The binder covers a helical surface on a DUF148 domain-containing protein from Caenorhabditis, where hydrophobic side chains lie alongside polar and charged ones. The binder is a nanobody of 118 residues.

Target sequence: MDVPFQNPDVLRLAELQVNPILDALNNAFDEFSRVVKARPSLTTAVIVENIREELIGFVNVITMQMNTGNVTGLVNHLLDAQNMTQKIIMVTRKIRFENGCRGFHVTD

Starting nanobody: ELQLVESGGGLVQAGGSLTVSCAASGFTFSIYNMGWSRQAPGKERELVAYISKGGRTLYEDTVKGRFTISRDNAKNTLYLQMNSLKPEDTAMYYCARFSKGDPENLYWGQGTQVTVSG

In silico complex, binder last:
Amino acid sequence: MDVPFQNPDVLRLAELQVNPILDALNNAFDEFSRVVKARPSLTTAVIVENIREELIGFVNVITMQMNTGNVTGLVNHLLDAQNMTQKIIMVTRKIRFENGCRGFHVTD
Amino acid sequence: ELQLVESGGGLVQAGGSLTVSCAASGFTFSIYNMGWSRQAPGKERELVAYISKGGRTLYEDTVKGRFTISRDNAKNTLYLQMNSLKPEDTAMYYCARFSKGDPENLYWGQGTQVTVSG
Repeated sequence: MDVPFQNPDVLRLAELQVNPILDALNNAFDEFSRVVKARPSLTTAVIVENIREELIGFVNVITMQMNTGNVTGLVNHLLDAQNMTQKIIMVTRKIRFENGCRGFHVTD
Repeated sequence: ELQLVESGGGLVQAGGSLTVSCAASGFTFSIYNMGWSRQAPGKERELVAYISKGGRTLYEDTVKGRFTISRDNAKNTLYLQMNSLKPEDTAMYYCARFSKGDPENLYWGQGTQVTVSG
């Protein structure tokens, strides 16, 4: 994930703190997308698109907060990104297990 | 309090058209991805249309070209325009809000009945 900054202090923050968190989120999404594509459907396509839209939103807001110096907002969104990463990992694990034993089931 | 209220359902002849609406309140509508699901008697609920907060749409194959999902963020309203209706489109239609950060968590409204005769 590319976060384009020209300020050296903001670039250092991006490299050390922000980019690793966003990279972990992107990696979780890529694995989720791969696992879901094993049994494609409208439901799975929608879940992938829904998560993709959320990821774009995180990157945009975090980029804005870094560029405007909104440290409190930045910390909160980084925590949200980490929480989303964990949720995606957990759902991916459940789907992978179900693909091995039975079909993927997205309900409610 | 979060609410999704569907309306606009009714009885329509095969080949006809109908638009159902969903009024959203209690949350910031413009930042959520939305969709429409339907449940016919004796069948499982199925997602038929999706629209992202950025306006990208996806449709179930059986409704492509006939149904159009849209949103009006100024009115906090989601729409489904249904054309060339068939008896198999008869179902309770539900407005759905997708969760932020949780791919399995959806919120549903109470539904509006669409009945296609003939």

Every structure and every effect on binding described here comes from computation, and none has been measured. Residues are numbered sequentially along each chain, without an antibody numbering scheme. Each step mutates the baseline, meaning the best design so far, and is judged against it.

In the starting model, the binder's framework and CDR2 cover target Leu42, Ala45, Val46, Glu49, Asn50 and Glu53, while Asn33 in CDR1 hydrogen-bonds to target Asn50. CDR3 also meets target Val46 and Asn50, and reaches onward to Ile51, Glu54, Lys87, Val91 and Lys94.

Problem 1. How is predicted binding affected by L58Y in CDR2 together with D102N and E104F in CDR3?

Solution. Positively. Binder Glu104 lies against target Val91 and forms a salt bridge with Lys94. Phe104 gives up that bridge but nestles among target Phe32, Ile47, Ile51, Lys87, Ile88 and Val91, a largely hydrophobic pocket that suits a nonpolar ring. Binder Asn102 rests on target Lys87 as the aspartate does. Binder Leu58 covers target Ala45, Val46 and Glu49, whereas Tyr58 only grazes Leu42.

The nanobody also shifts. The backbone of its Gly101 gains a hydrogen bond to target Glu54, its Tyr50 leaves target Glu49, and its Ser52 and Lys53 no longer press against target Glu53. Filling the pocket is a plausible source of the gain, but this step isolates none of the three mutations. All three enter the baseline.

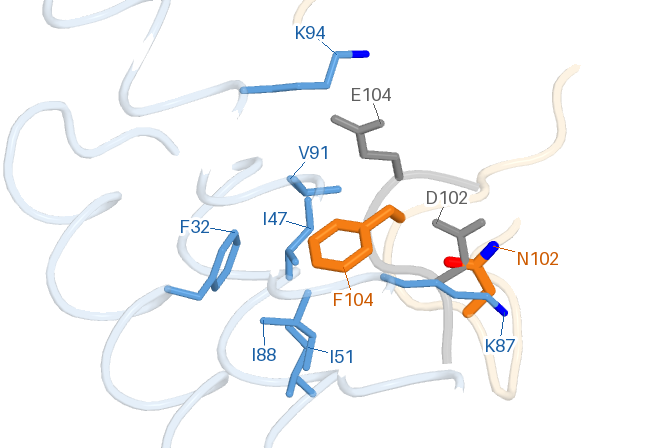
E104F and D102N beside target Phe32, Ile47, Ile51, Lys87, Ile88, Val91 and Lys94, with old side chains in gray, new ones in orange and target residues in blue. Each close-up shows one of several predicted models, with close polar atoms joined by dashes; some don't hold up in repeat predictions, and the text doesn't count them.

Problem 2. How does the combination of Y50F in CDR2 with N102Q and F104L in CDR3 rate as a change to binding?

Solution. Very harmful, by prediction. In the baseline, binder Tyr50 leans on target Val46 and hydrogen-bonds to Asn50, binder Asn102 meets target Lys87, and binder Phe104 occupies the pocket. The variant cannot be placed reliably on the target, so its contacts are unknown. Phe50 lacks the tyrosine's hydroxyl, Gln102 is longer than asparagine, and Leu104 offers less surface than a phenyl ring. Any of these could contribute, and none is kept.

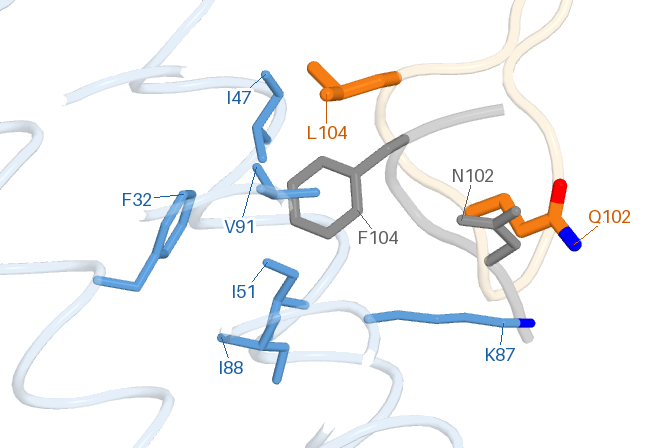
F104L and N102Q with target Phe32, Ile47, Ile51, Lys87, Ile88 and Val91.

Problem 3. Does the F104W variant retain less predicted affinity for the target than the baseline?

Solution. Yes, it retains less. Binder Phe104 is surrounded by the pocket's side chains, while the tryptophan variant has no dependable modelled position. Tryptophan is also aromatic, but it is larger and carries a polar NH group, which suggests that the pocket selects for size and shape as well as hydrophobicity. Phe104 stays.

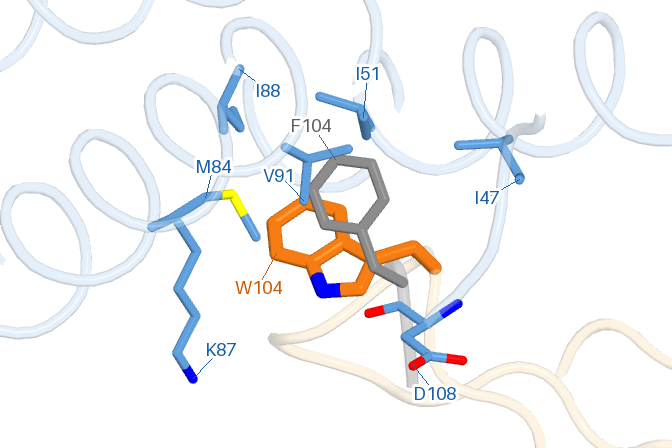
F104W with target residues including Ile47, Ile51, Met84, Lys87, Ile88 and Val91.

Problem 4. How does F98Q, in CDR3, affect modelled binding?

Solution. Positively. Binder Phe98 lies against target Val46, and Gln98 exchanges that contact for a hydrogen bond to target Glu53. Further along the loop, binder Pro103 gains packing against target Asn50 and Met84. An amide can donate a hydrogen bond to a carboxylate, which a phenyl ring cannot, so the gain may reflect both a new polar partner and a better-seated loop. F98Q joins the baseline.

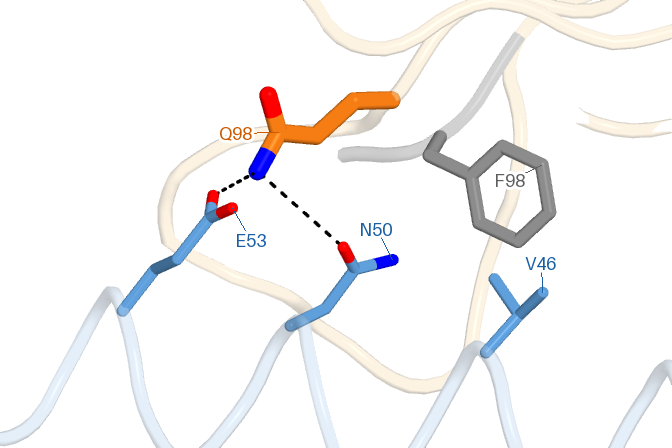
F98Q with target Val46, Asn50 and Glu53.

Problem 5. How would you rate Y50R, in CDR2, for its effect on binding?

Solution. Strongly harmful, the prediction says. Binder Tyr50 serves two unlike target neighbours, nonpolar Val46 and polar Asn50. Arginine can donate hydrogen bonds and might seem suited to the nearby target Glu49 and Glu53, yet no trustworthy complex emerges. A flexible, charged chain is probably a poor substitute for a ring against valine, and the baseline is unchanged.

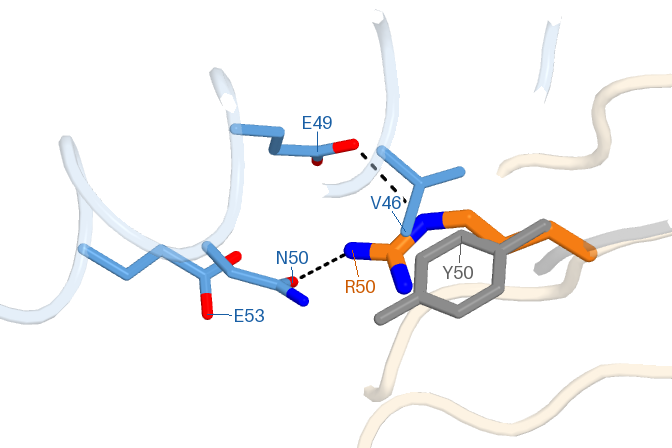
Y50R with target Val46, Glu49, Asn50 and Glu53.

Problem 6. Is the Y50L variant expected to retain less affinity than the baseline?

Solution. Yes, far less. Leucine preserves hydrophobic character for target Val46, but it is shorter than tyrosine and its side chain cannot hydrogen-bond to target Asn50. The variant's placement is uncertain, so it is only an inference that hydrophobicity alone is insufficient here. The mutation is dropped.

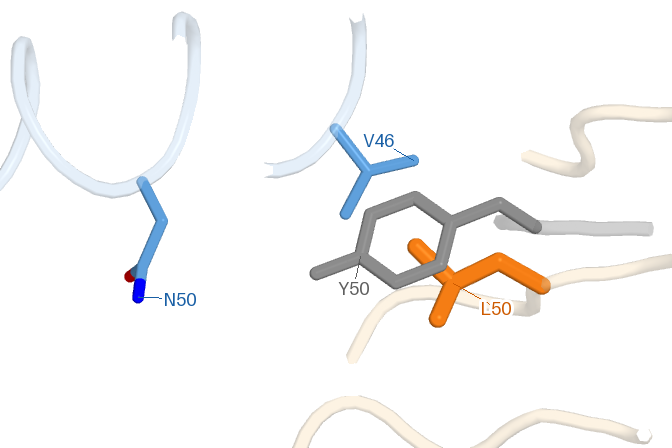
Y50L with target Val46 and Asn50.

Problem 7. How is computed binding affected by Y50H in CDR2 along with K100R and P103D in CDR3?

Solution. Very negatively, and no reliable bound arrangement remains. Histidine has less reach than binder Tyr50 for spanning target Val46 and Asn50. Binder Lys100 only brushes target Glu54, and arginine keeps its charge. Binder Pro103 sits against target Asn50, Ile51 and Met84, where aspartate would put a charge beside nonpolar groups and loosen the loop. The loss cannot be assigned to any one mutation, and all three are discarded.

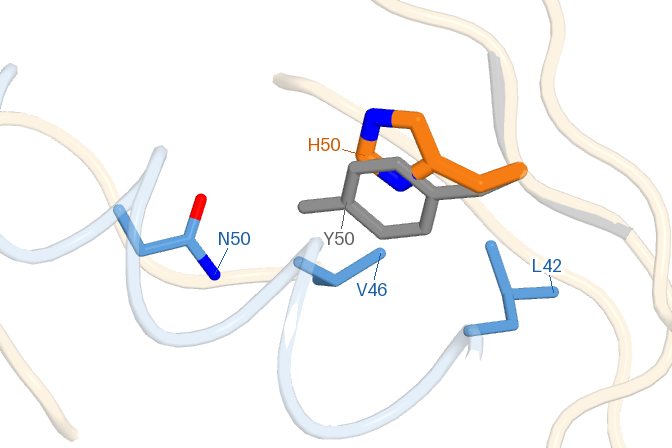
Y50H, with the variant laid onto the earlier design's pose, beside target Leu42, Val46 and Asn50.

Problem 8. How does G101Y, in CDR3, rate as a modification to binding?

Solution. Severely harmful, as modelled. Binder Gly101 hydrogen-bonds to target Glu54 through its backbone, and with tyrosine there the nanobody has no well-defined position. Glycine fits tight spaces and allows backbone angles that other residues resist, so a bulky ring may crowd the interface or reshape the loop. Gly101 is retained.

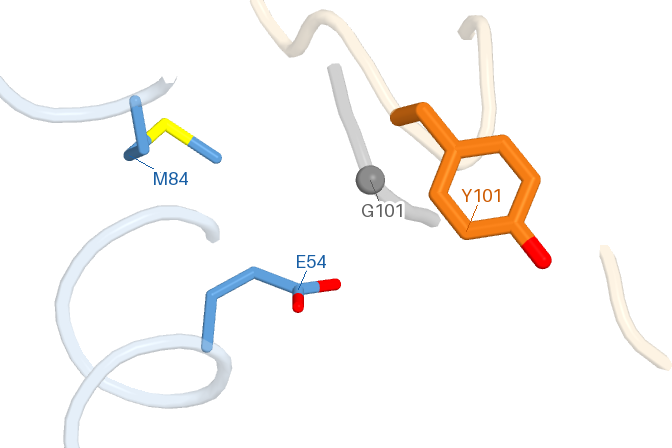
G101Y with target Glu54 and Met84.

Problem 9. Does the Y50I variant hold less computed affinity than the baseline?

Solution. Yes, much less. The binder tyrosine's contacts with target Val46 and Asn50 give way to a model too uncertain to interpret. Isoleucine branches close to the backbone and has no polar tip, so it presumably lacks both the reach and the hydrogen bond, much as leucine does. The baseline stands.

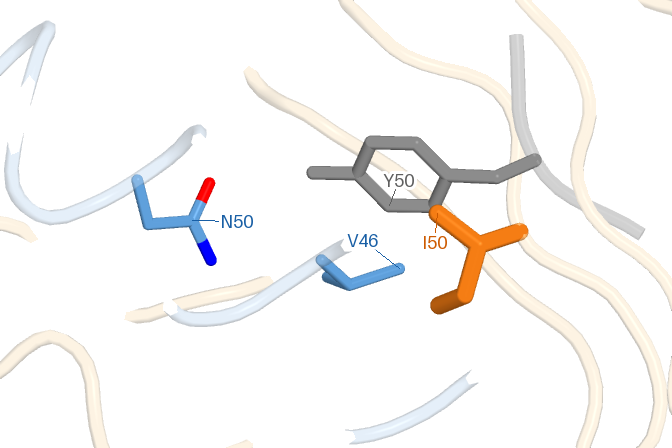
Y50I with target Val46 and Asn50.

Problem 10. How is predicted binding affected by N102W, in CDR3?

Solution. Negatively, by a wide margin. In the current baseline, binder Asn102 makes only glancing contact with target Glu54 and Lys87, so lost contacts hardly explain the result. The variant cannot be positioned with confidence, and one possibility is that this part of the loop has no room for an indole ring. Asn102 stays.

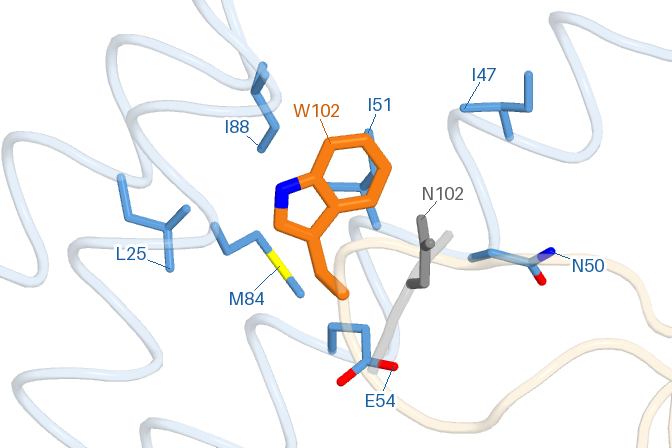
N102W, with the variant laid onto the earlier design's pose, among target residues including Ile47, Asn50, Ile51, Glu54 and Met84.

Problem 11. How would you rate Y50T and Y58W in CDR2, combined with K100G in CDR3?

Solution. Very harmful to predicted binding. In the baseline, binder Tyr50 engages target Val46 and Asn50, binder Tyr58 now rests on target Leu42, and binder Lys100 skims target Glu54. The mutations shorten the first side chain, enlarge the second and remove the third. With no credible complex to inspect, their effects cannot be separated in this step, and none is carried forward.

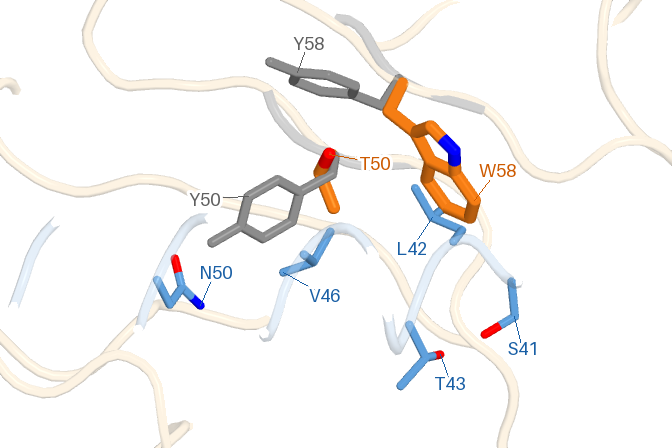
Y50T and Y58W, with the variant laid onto the earlier design's pose, beside target Ser41, Leu42, Thr43, Val46 and Asn50.

Problem 12. Does a variant with K53E in CDR2 and N102G and F104Y in CDR3 retain less modelled affinity than the baseline?

Solution. Yes, far less, and where it would sit is unclear. Binder Lys53 lightly touches target Glu53, so K53E could bring two negative charges together. N102G removes a side chain at the edge of target Glu54 and Lys87 and makes the loop more flexible. F104Y adds a hydroxyl to the ring in the hydrophobic pocket, where it may lack a partner. Each is a possible cause, and the set is rejected.

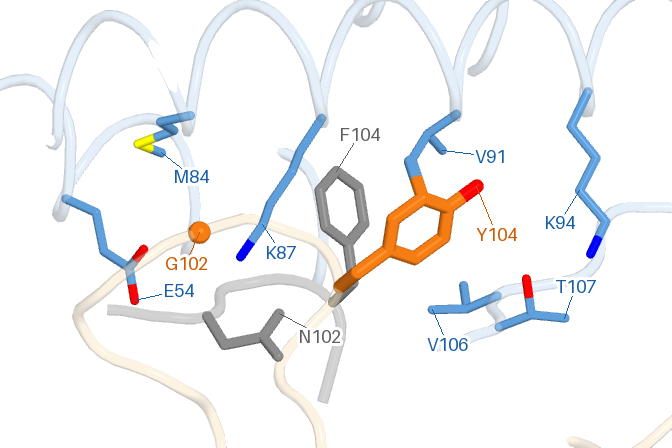
F104Y and N102G with target residues including Glu54, Met84, Lys87, Val91 and Lys94.

Problem 13. How does S52I, in CDR2, affect computed binding?

Solution. Positively. Neither Ser52 nor Ile52 of the binder keeps a consistent contact with the target, so the position's own contacts do not explain the gain. Elsewhere, binder Lys53 gains a salt bridge with target Glu53, and binder Asn102 gains a hydrogen bond to target Lys87. The larger, branched side chain may act indirectly by adjusting how the loops sit. S52I enters the baseline.

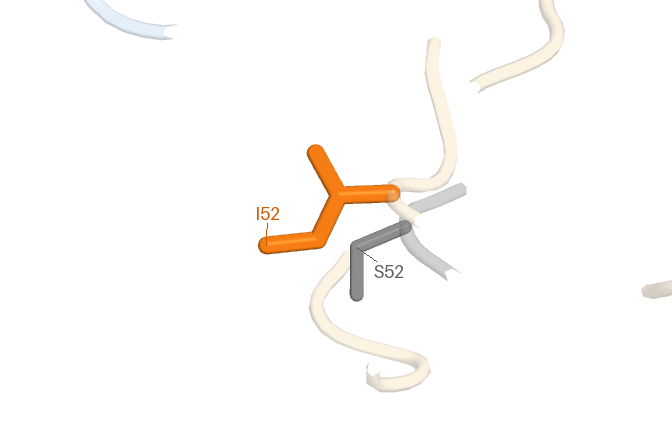
S52I, with no target residue near enough to be drawn.

Problem 14. How does Y50S rate as a change to the nanobody's binding?

Solution. Highly harmful, according to the prediction, which leaves the variant's placement unresolved. Serine keeps a hydroxyl but holds it much closer to the backbone than binder Tyr50 does. It probably can neither cover target Val46 nor reach target Asn50, so a hydroxyl alone appears insufficient. The tyrosine remains.

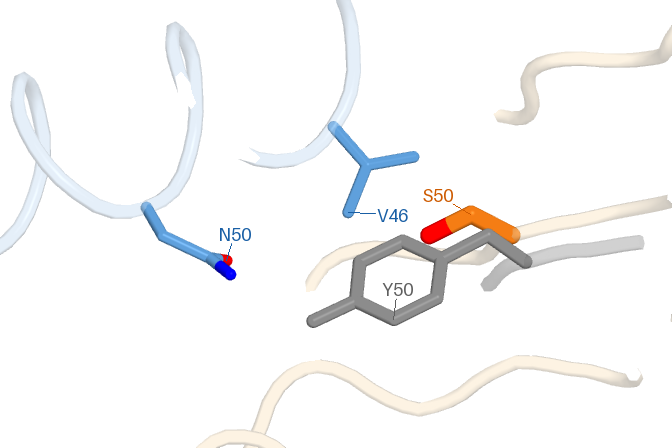
Y50S with target Val46 and Asn50.

Problem 15. Does the K53S variant retain less predicted affinity than the baseline?

Solution. No, it retains about the same. Binder Lys53 forms a salt bridge with target Glu53, while Ser53 has no lasting contact with the target. Salt bridges often yield little net benefit because both charges must shed water to pair, which may be the case here. With no gain from the mutation, the baseline keeps Lys53.

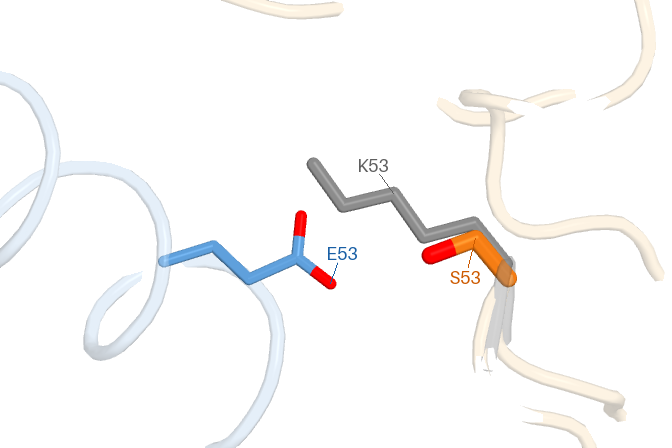
K53S with target Glu53.

Problem 16. How is modelled binding affected by Y50T on its own?

Solution. Very negatively. Threonine offers a methyl group and a hydroxyl, loosely echoing the way binder Tyr50 meets target Val46 and Asn50, but the variant yields no convincing complex. Those groups are probably held on too short a side chain. Y50T alone could therefore account for the large loss in step 11, although that does not clear its two companions. It is not adopted.

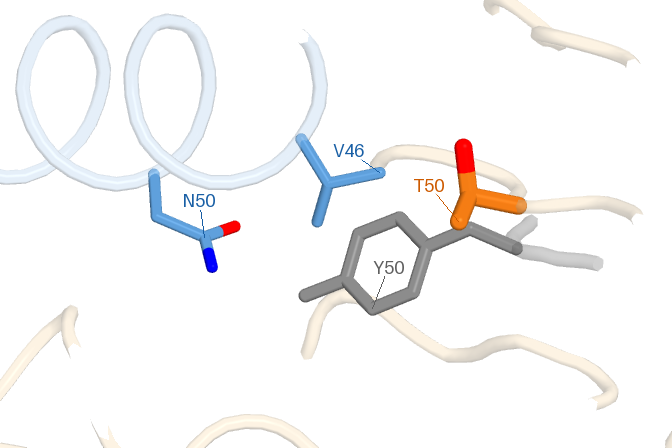
Y50T with target Val46 and Asn50.

The best design overall carries S52I, L58Y, F98Q, D102N and E104F. It is predicted to bind far better than the starting nanobody, with moderate confidence in the modelled interface.

Final sequence: ELQLVESGGGLVQAGGSLTVSCAASGFTFSIYNMGWSRQAPGKERELVAYIIKGGRTYYEDTVKGRFTISRDNAKNTLYLQMNSLKPEDTAMYYCARQSKGNPFNLYWGQGTQVTVSG

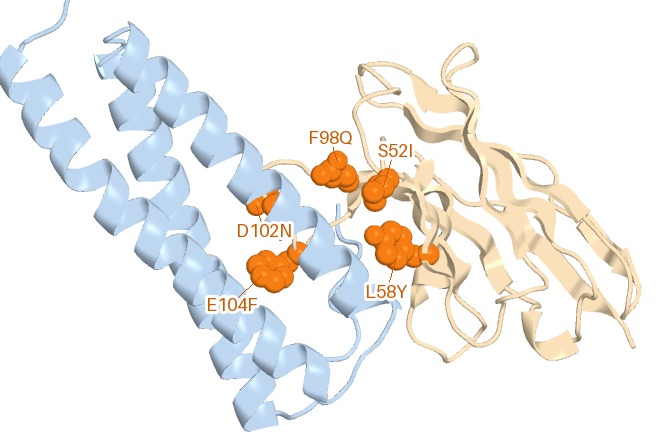
The whole final complex, with the target in pale blue, the binder in pale orange and the side chains that differ from the start as orange spheres.

Against this target, the predictions favor a binder with two well-fitted aromatic side chains. One is phenylalanine at position 104, in the pocket formed by target Phe32, Ile47, Ile51, Lys87, Ile88 and Val91. Tryptophan does worse there, while leucine and tyrosine appear only in combinations that fare badly. The other is tyrosine at position 50, which both covers target Val46 and hydrogen-bonds to target Asn50. Every aliphatic, small polar or charged replacement tried there brings a large predicted loss.

In CDR3, the models favor Gln98 bonding to target Glu53, Gly101 offering its backbone to target Glu54, Asn102 bonding to target Lys87, and Pro103 lying against target Asn50, Ile51 and Met84. Bulky aromatics at binder positions 101 and 102 are best avoided.

Around this core, binder Asn33 hydrogen-bonds to target Asn50 and Glu53, binder Leu47 covers target Leu42 and Val46, and binder Tyr58 meets target Leu42 and hydrogen-bonds to Glu49, though none of these three is tested alone. Isoleucine is preferred to serine at binder position 52 despite making no steady contact, and the salt bridge from binder Lys53 appears dispensable. Above all, the predictions favor keeping the binder's Tyr50 and Phe104, with compact side chains at positions 101 and 102.